The target is a bacterial thioredoxin-dependent peroxiredoxin; the binder is a nanobody. Both chains are numbered sequentially from their first residue.

Target sequence: MPATTLVDGEGKTIELREKIGRPLVVYFYPKDDTFGCTKEACTFRDHYEDFLGAGADVIGVSRDDAESHAKFKAQNRLPFMLLTDPGGKVANAWNVKGPLGLPGRVTFVFDKAGVLRHKFESAIRFGKHVEEALEMVKKLARG

Starting binder, the first parent sequence: DVQLQASGGGSVQAGGSLRLSCVASQNNVNFQFMGWYRQVPGSQRERVALIINGVILYAGSVEGRFTISRDNAKNSIYLQMNNLKPEDSAVYYCRAAAGRDYWGQGTQVTVSS

Predicted structure:
């Protein structure tokens, strides 16, 4: 897992390496309040307890600021963390580039040791991002 | 080991009310979520109501009629079920997680028309 400098809803710097010790799903998305990003976030929401039940957590990352994330979470009842990537620095470091300086739509699954076990990139297959991540997390829980 | 004990089921006529309870055997476990699910024979379990990270999620079919609440001191959740319909008849299960899933034994709810 590469080093990160992400920002939470209170302006605190978050280092994802400090979350090593449990499987972690990190998904990048272009922008809050768009059709595709809303569909993807709500699909993760609808399966979030299954991720937790398998011992994993889910984090969403975009360039949107804390106020945008708070509104997006409230409007869609999103129970997982959304973090800000200022200037797209983490997206660039993780090779998650999209058009017009926005991140692409990519989902990563890290195991409890911080080793990348799954990566899926698709601009339009919102459900598959969630389905494959959950499948990998369940596999990691078994063994 | 943690055990979840669901209770409060029974038979009621349509329009009636029931209150389900789910109590964890250990009150020193910090569950990441707690919730209620139901299952009709031959079908998969479906989410009814869930409390997770301060967010409450309801199935569309029960929203406005059912209310979930949680007592953190007792590691308990409750489901107040009002205006019950025959389609609410099922075995109701509580679920929680703390690093792994825990399921209760279930309690039968039967709503007659």
């Amino acid at each position: 897992m590469p080093a990160t400098t992400l920002v939470d809803g209170e302006g605190k710097t978050i280092e994802l390496r400090e979350k090593i010790g449990r499987p972690l799903v990190v998904y990048f998305y272009p922008k809050d309040d768009t059709f595709g990003c809303t569909k993807e976030a709500c699909t993760f929401r609808d399966h979030y307890e299954d991720f937790l039940g398998a011992g994993a957590d889910v984090i969403g990352v975009s360039r949107d600021d804390a106020e945008s994330h708070a509104k997006f979470k409230a409007q869609n009842r999103l129970p997982f963390m959304l973090l800000t990537d200022p200037g797209g620095k983490v997206a660039n470091a993780w090779n998650v580039k999209g058009p017009l300086g926005l991140p692409g739509r990519v989902t990563f699954v890290f195991d409890k040791a911080g080793v990348l076990r799954h990566k899926f990139e698709s601009a339009i297959r919102f459900g598959k991002h969630v389905e494959e991540a959950l499948e990998m997390v369940k596999k990691l829980a078994r063994g | 080991d943690v055990q979840l004990q669901a209770s409060g089921g029974g038979s009621v006529q349509a329009g009636g009310s029931l209150r389900l309870s789910c109590v964890a055997s250990q009150n020193n476990v910090n569950f990441q979520f707690m919730g209620w699910y139901r299952q009709v024979p031959g079908s998969q379990r479906e989410r009814v109501a869930l409390i997770i990270n301060g967010v409450i999620l309801y199935a569309g079919s029960v929203e406005g009629r059912f209310t979930i609440s949680r007592d953190n001191a007792k590691n308990s959740i409750y489901l107040q079920m009002n205006n019950l319909k025959p389609e609410d008849s099922a075995v109701y299960y509580c679920r929680a997680a703390a690093g792994r899933d825990y399921w209760g034994q279930g309690t039968q709810v039967t709503v007659s028309s």

Every structure and every effect described here is computed by a model; none has been tested at the bench.

## Ile56→Phe + Asp101→Asn

Does the double substitution Ile56→Phe + Asp101→Asn leave the binding affinity of the binder intact?

Yes, predicted affinity is about the same. Binder residue 56, in CDR2, only grazes target Arg77, whether it is Ile or Phe. In CDR3, Asp101 sits against target Gly53 and also shares a backbone-to-backbone hydrogen bond with it. Asn101 keeps the position against Gly53 but loses that bond in the model. The likely reason for the small effect is that both new side chains keep the neighbors of the old ones. The parent sequence stays as it was.

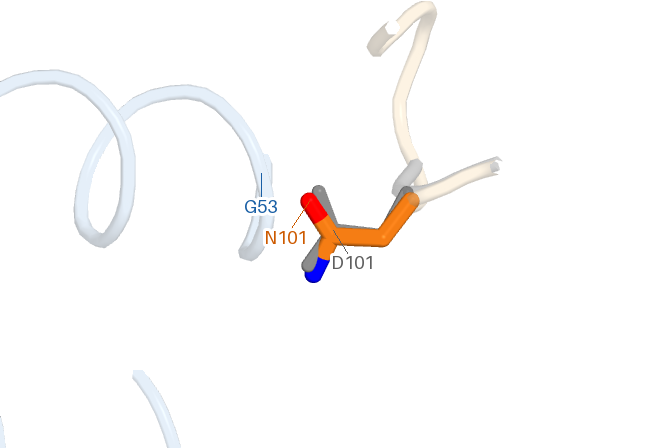
Asp101→Asn beside target Gly53, with the old side chain in gray, the new one in orange and the target in blue. These views use one predicted model apiece and draw its polar contacts as dashes; the discussion ignores those that don't recur across predictions.

## Gly99→Trp + Arg100→Tyr

Would the Gly99→Trp + Arg100→Tyr variant hurt the binder's grip on the target?

Yes, it is predicted to weaken binding by a wide margin. Both residues lie in CDR3. In the parent sequence, Gly99 makes light contact with target residues Leu52, Gly53, Ala54 and Gly55, and Arg100 lightly meets Gly53. For the mutant, the model finds no placement it can trust, so there are no new contacts to interpret. Nor can the loss be assigned to either aromatic residue, because the two arrive together. The parent sequence is kept.

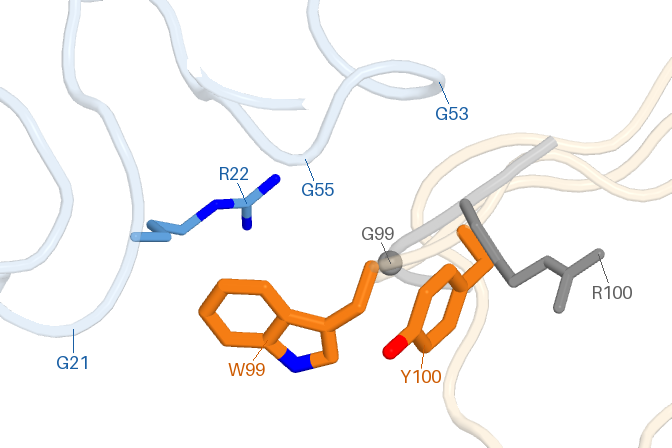
Gly99→Trp and Arg100→Tyr, with target residues Gly21, Arg22, Gly53 and Gly55.

## Asn30→Asp + Ala97→Gly

Does the Asn30→Asp + Ala97→Gly variant enhance binding of the binder to the target?

Yes, the model expects clearly better binding, and this mutant becomes the new parent sequence. Oddly, neither new residue holds the target directly. Residue 30, in CDR1, has no steady contact before or after, and Gly97, in CDR3, gives up Ala97's slight contact with target Leu52 and Gly53. The gains appear elsewhere in the binder: Phe33 now also rests against target Gly53, while Arg47 forms a salt bridge with target Asp46 and lies against target Glu49. Losing a methyl group at 97 may give the neighboring residues room to settle, but the two substitutions are not tested apart.

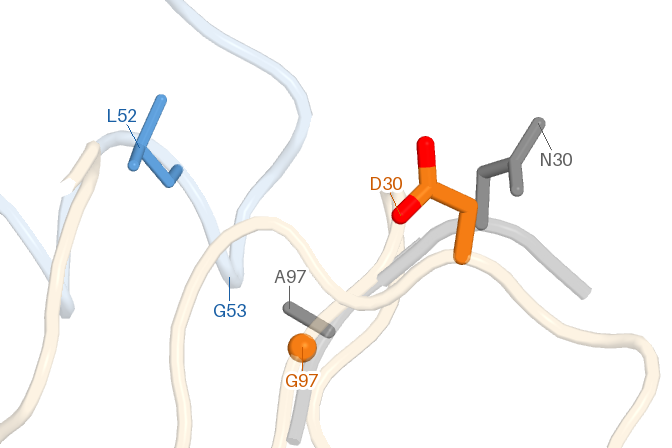
Ala97→Gly and Asn30→Asp, with target residues Leu52 and Gly53.

## Gly99→Tyr

Is binding to the target diminished in the Gly99→Tyr variant?

No, it is predicted to be undiminished, though no better either. Gly99, in CDR3, has only light contacts with target residues Leu52, Gly53, Ala54 and Gly55. Tyr99 gives these up and lies against target Arg22 instead. A plausible reading is a fair trade: several faint contacts for one more substantial one. The parent sequence does not change.

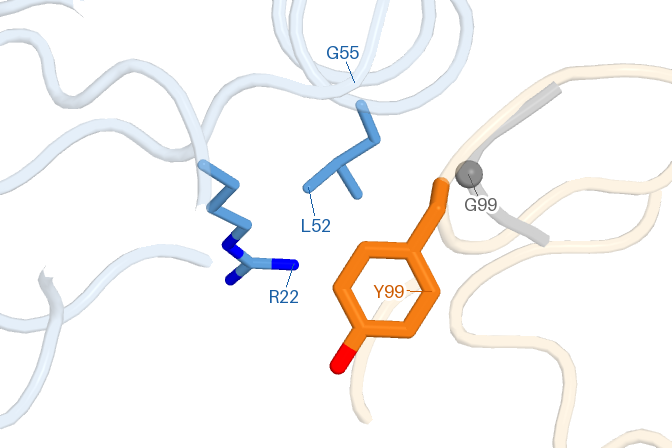
Gly99→Tyr, with target residues Arg22, Leu52 and Gly55.

## Ile52→Leu

Sort Ile52→Leu into one of three bins: stronger binder, weaker binder, or no change.

Weaker binder, by a large predicted margin. Ile52, in CDR2, nestles among target residues Tyr48, Glu49, Leu52 and Pro79, and Leu52 of the mutant binder touches the same four. The visible difference is next door, where binder Asn53 loses its hydrogen bond to target Tyr48. Ile and Leu are equally greasy and equal in size but branch at different points, so the site may be sensitive to shape. The contacts alone hardly account for so large a drop. The parent sequence keeps Ile52.

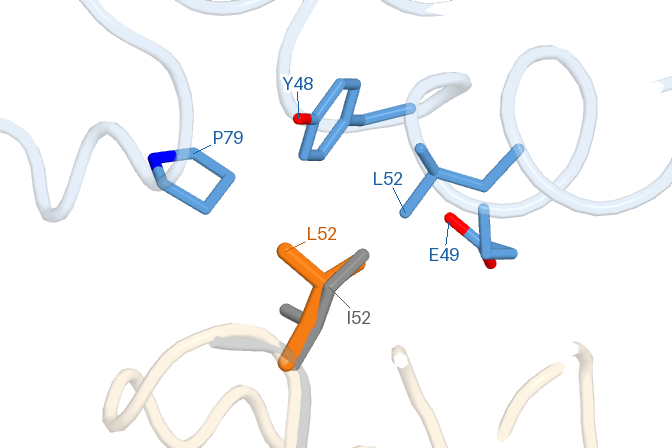
Ile52→Leu, with target residues Tyr48, Glu49, Leu52 and Pro79.

## Asp101→Asn

Does Asp101→Asn, now on its own, leave the binding affinity of the binder intact?

Yes, affinity is again predicted to be about the same. As before, Asn101 in CDR3 stays against target Gly53 while the backbone-to-backbone hydrogen bond to that glycine disappears. Asn is close to Asp in size but carries no charge, which suggests that the negative charge at 101 matters little here. Asp101 remains in the parent sequence.

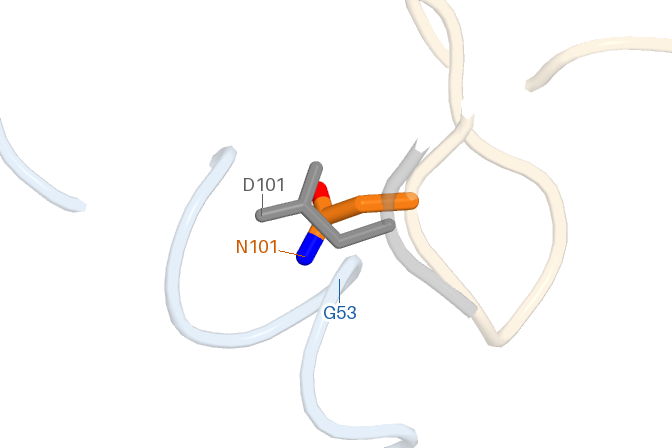
Asp101→Asn, with target residue Gly53.

## Asp101→Met

Would the Asp101→Met variant hurt the binder's grip on the target?

Yes, the model predicts weaker binding. Met101 has only slight contact with target Leu52 and Gly53, where Asp101 sat firmly against Gly53 and bonded to it through the backbone. The disturbance spreads: binder Phe33 leaves Gly53, and binder Arg47 loses both its packing and its salt bridge with target Asp46. Two gains, a hydrogen bond from binder Gln32 to target Tyr48 and contact between binder Tyr37 and target Glu49, do not make up for this. Since Asn101 also lacks the backbone bond at no predicted cost, the likelier problem is Met's longer, nonpolar side chain. Asp101 stays.

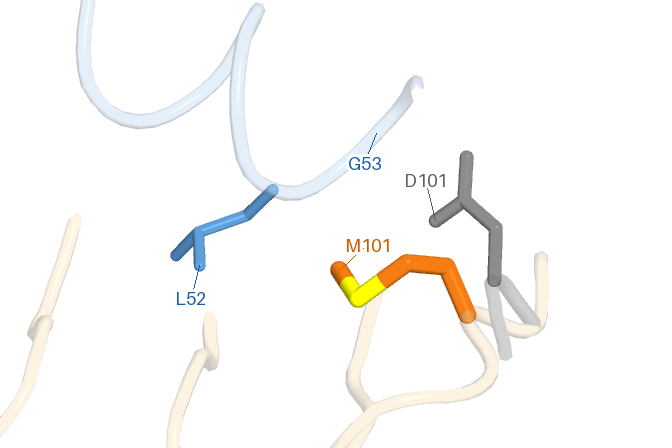
Asp101→Met, with target residues Leu52 and Gly53; the old binder is laid onto the new pose.

## Arg95→Glu

Does the Arg95→Glu variant enhance binding of the binder to the target?

No, it is predicted to reduce binding severely. Arg95, in CDR3, forms a salt bridge with target Asp50. Glu95 reverses the charge, so two negative groups would face each other where opposite charges once paired, and repulsion is the natural inference. The model finds no dependable placement for this mutant, so its actual contacts remain unknown. The parent sequence keeps Arg95.

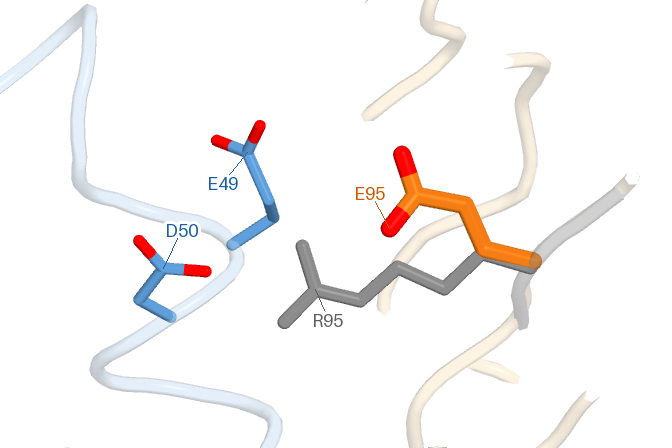
Arg95→Glu, with target residues Glu49 and Asp50; the variant is laid onto the earlier design's pose.

## Arg100→Ser

Is binding to the target diminished in the Arg100→Ser variant?

No; it is predicted to be enhanced, and the mutant becomes the parent sequence. Arg100, in CDR3, had only a slight contact with target Gly53. Ser100 lightly meets both Leu52 and Gly53 of the target, while neighboring Asp101 loses its backbone-to-backbone hydrogen bond with Gly53. On paper that is roughly an even exchange, so the contacts do not explain the gain. At most, they show that Arg100's long, charged side chain was doing little work at the interface.

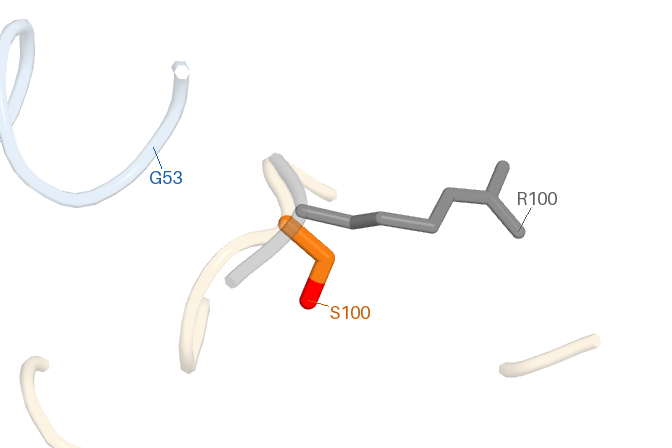
Arg100→Ser, with target residue Gly53.

## Gln32→Arg + Arg95→Tyr

Sort Gln32→Arg + Arg95→Tyr into one of three bins: stronger binder, weaker binder, or no change.

Weaker binder, with a large predicted loss. In the parent sequence, Gln32 in CDR1 lies against target Leu52, and Arg95 in CDR3 pairs with target Asp50. Tyr95 has no positive charge with which to keep that salt bridge, which probably contributes to the drop. Still, Arg32 arrives at the same time, and the model gives no reliable pose in which to judge either residue, so the blame cannot be divided. Both original residues stay.

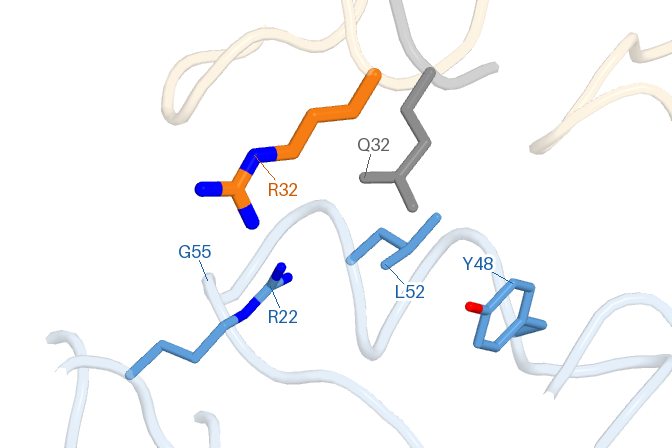
Gln32→Arg, with target residues Arg22, Tyr48, Leu52 and Gly55.

## Phe33→Leu

Does Phe33→Leu leave the binding affinity of the binder intact?

No, predicted affinity drops sharply. Phe33, in CDR1, is in contact with target residues Glu49, Leu52 and Gly53; Leu33 keeps the first two but not Gly53. Around it, binder Arg47 loses its packing and salt bridge with target Asp46, and binder Ile52 moves off target Glu49. New hydrogen bonds, from Gln32 to target Tyr48 and from the Arg95 side chain to the backbone of target Glu49, do not compensate. Leu is nonpolar but smaller than Phe and lacks its flat ring, so it probably fills this spot less well. Phe33 is retained.

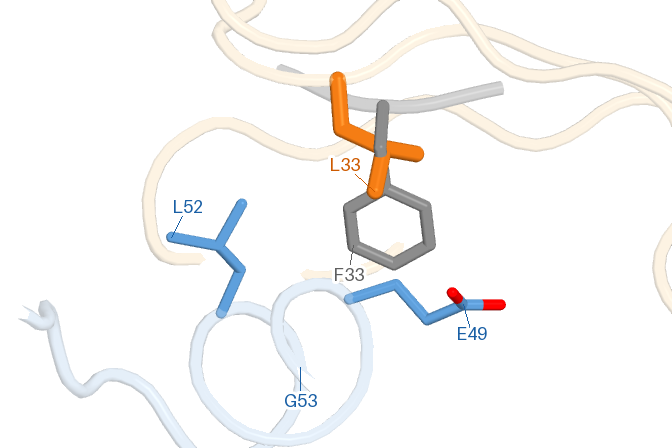
Phe33→Leu, with target residues Glu49, Leu52 and Gly53.

## Ser100→Val

Would the Ser100→Val variant hurt the binder's grip on the target?

Yes, binding is predicted to weaken. The contacts give little warning: Val100 in CDR3 meets target Leu52 and Gly53 as lightly as Ser100 does, and neighboring Gly99 even gains a backbone-to-backbone hydrogen bond with target Gly55. Val is bulkier and cannot hydrogen-bond through its side chain, which may suit this position poorly, but the modelled contacts do not settle the matter. Ser100 stays in the parent sequence.

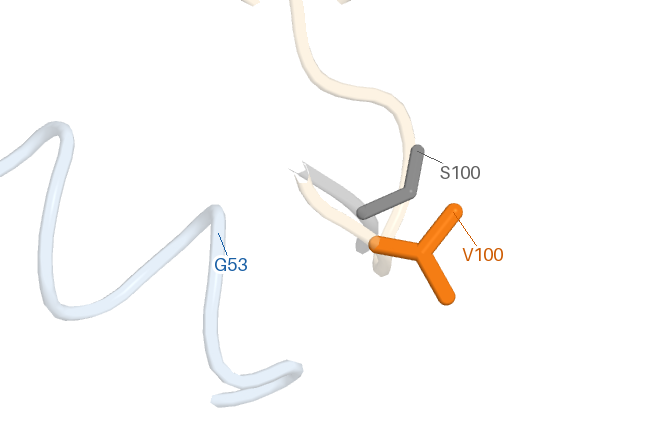
Ser100→Val, with target residue Gly53.

## Ile56→Phe + Arg95→Leu

Does the Ile56→Phe + Arg95→Leu variant enhance binding of the binder to the target?

No, it is predicted to reduce binding greatly. Ile56 in CDR2 only brushes target Arg77, whereas Arg95 in CDR3 holds target Asp50 through a salt bridge that an uncharged Leu cannot form. Suspicion falls on position 95, since Phe56 was harmless in its earlier pairing with Asn101. That remains an inference: the two substitutions come together, and the model offers no trustworthy pose for the mutant. The parent sequence is unchanged.

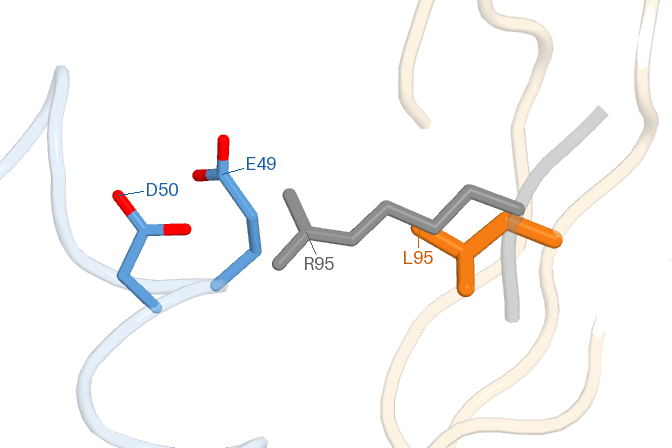
Arg95→Leu, with target residues Glu49 and Asp50.

## Val55→Asp + Gly99→Asp

Is binding to the target diminished in the Val55→Asp + Gly99→Asp variant?

Yes, strongly diminished, according to the model. Val55, in CDR2, sits snugly against target Arg77 and Pro79. Asp55 has only faint contacts with Arg77, Leu78 and Pro79, and no salt bridge with Arg77 appears despite the opposite charges. Asp99 in CDR3 lightly meets Leu52, Gly53 and Gly55 of the target, just as Gly99 does, while binder Arg47 loses its contact with target Glu49. Swapping a nonpolar side chain for a charged one at 55 is a plausible cause, though Asp99 cannot be cleared. Neither substitution is adopted.

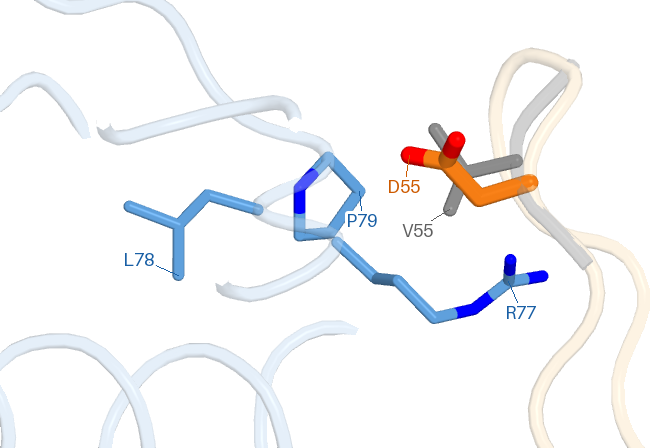
Val55→Asp, with target residues Arg77, Leu78 and Pro79.

## Phe33→Ile

Sort Phe33→Ile into one of three bins: stronger binder, weaker binder, or no change.

Weaker binder, and by a large predicted margin. Ile33 in CDR1, like Leu33 before it, keeps target Glu49 and Leu52 but loses Gly53. The same neighbors suffer too: binder Arg47 lets go of target Asp46, and binder Ile52 no longer meets target Glu49. Binder Arg95 gains a salt bridge with Glu49, without rescuing the prediction. Two smaller, nonaromatic side chains now fail in the same way, which suggests that the size and ring of Phe matter here. The parent sequence keeps Phe33.

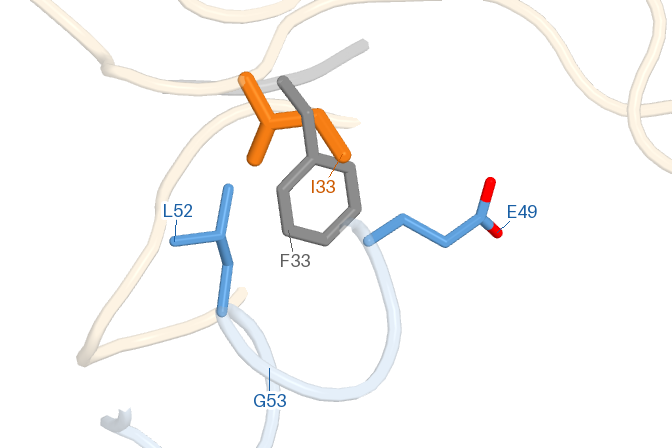
Phe33→Ile, with target residues Glu49, Leu52 and Gly53.

## Gly99→Trp

Does Gly99→Trp, this time beside Ser100, leave the binding affinity of the binder intact?

No, predicted affinity actually increases, and the mutant becomes the parent sequence. Where Gly99 in CDR3 made only light contacts with target residues Leu52, Gly53 and Gly55, Trp99 lies against Arg22, Leu52, Gly55, Ala56 and Asp57. Neighboring Ser100 also gains a backbone-to-backbone hydrogen bond with target Leu52. The probable reason is that a large aromatic side chain covers far more of the target's surface than glycine, which has none. Trp99 was also present in the failed pair with Tyr100, so that earlier loss cannot be put down to Trp99 in every setting.

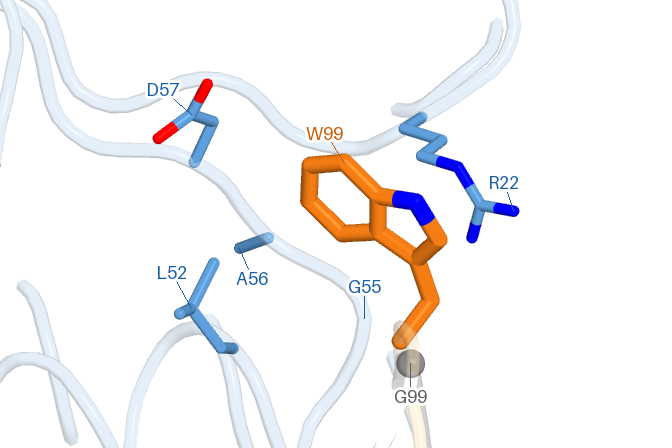
Gly99→Trp, with target residues Arg22, Leu52, Gly55, Ala56 and Asp57.

## What this target wants from a binder

The best design carries Asn30→Asp, Ala97→Gly, Gly99→Trp and Arg100→Ser, and is predicted to bind far better than the starting binder.

Final binder sequence: DVQLQASGGGSVQAGGSLRLSCVASQNNVDFQFMGWYRQVPGSQRERVALIINGVILYAGSVEGRFTISRDNAKNSIYLQMNNLKPEDSAVYYCRAGAWSDYWGQGTQVTVSS

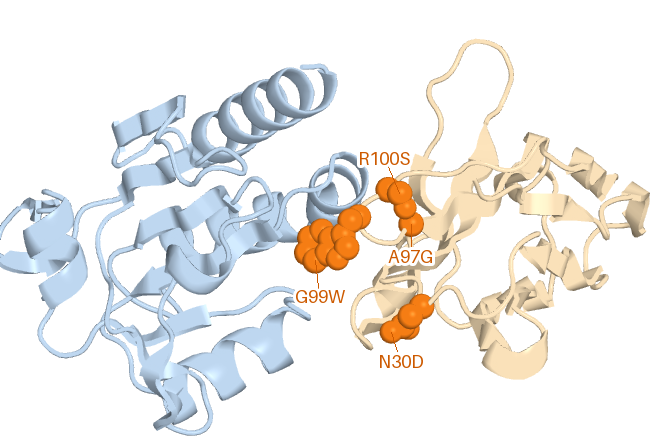
The whole final complex, with the target in pale blue, the binder in pale orange and the side chains that differ from the start as orange spheres.

The predictions favor a large aromatic residue at binder position 33, against target Glu49, Leu52 and Gly53; both Leu and Ile cost a great deal. At 52, they favor Ile over even the closely related Leu. At 95, they favor Arg, facing target Asp50: Glu alone is very damaging, and Tyr and Leu each appear in poor variants, though always with a second substitution.

In the rest of CDR3, Trp99 is favored beside Ser100, spreading over the target from Arg22 to Asp57, while Tyr99 brought no gain in an earlier parent sequence. Position 100 prefers small, polar Ser to Arg or Val. Position 101 accepts Asp or Asn but not Met. Gly97 and Asp30 helped as a pair, so their separate worth is unknown.

Nonpolar Val55 looks worth keeping against target Arg77 and Pro79, though Asp55 was tried only alongside Asp99. Position 56 seems tolerant. Arg47, which pairs with target Asp46 and Glu49, was never substituted, but its contacts with Asp46 vanished in several weaker mutants. The predictions therefore advise against removing positive charge opposite the target's acidic patch, shrinking Phe33, or placing a long nonpolar chain at 101.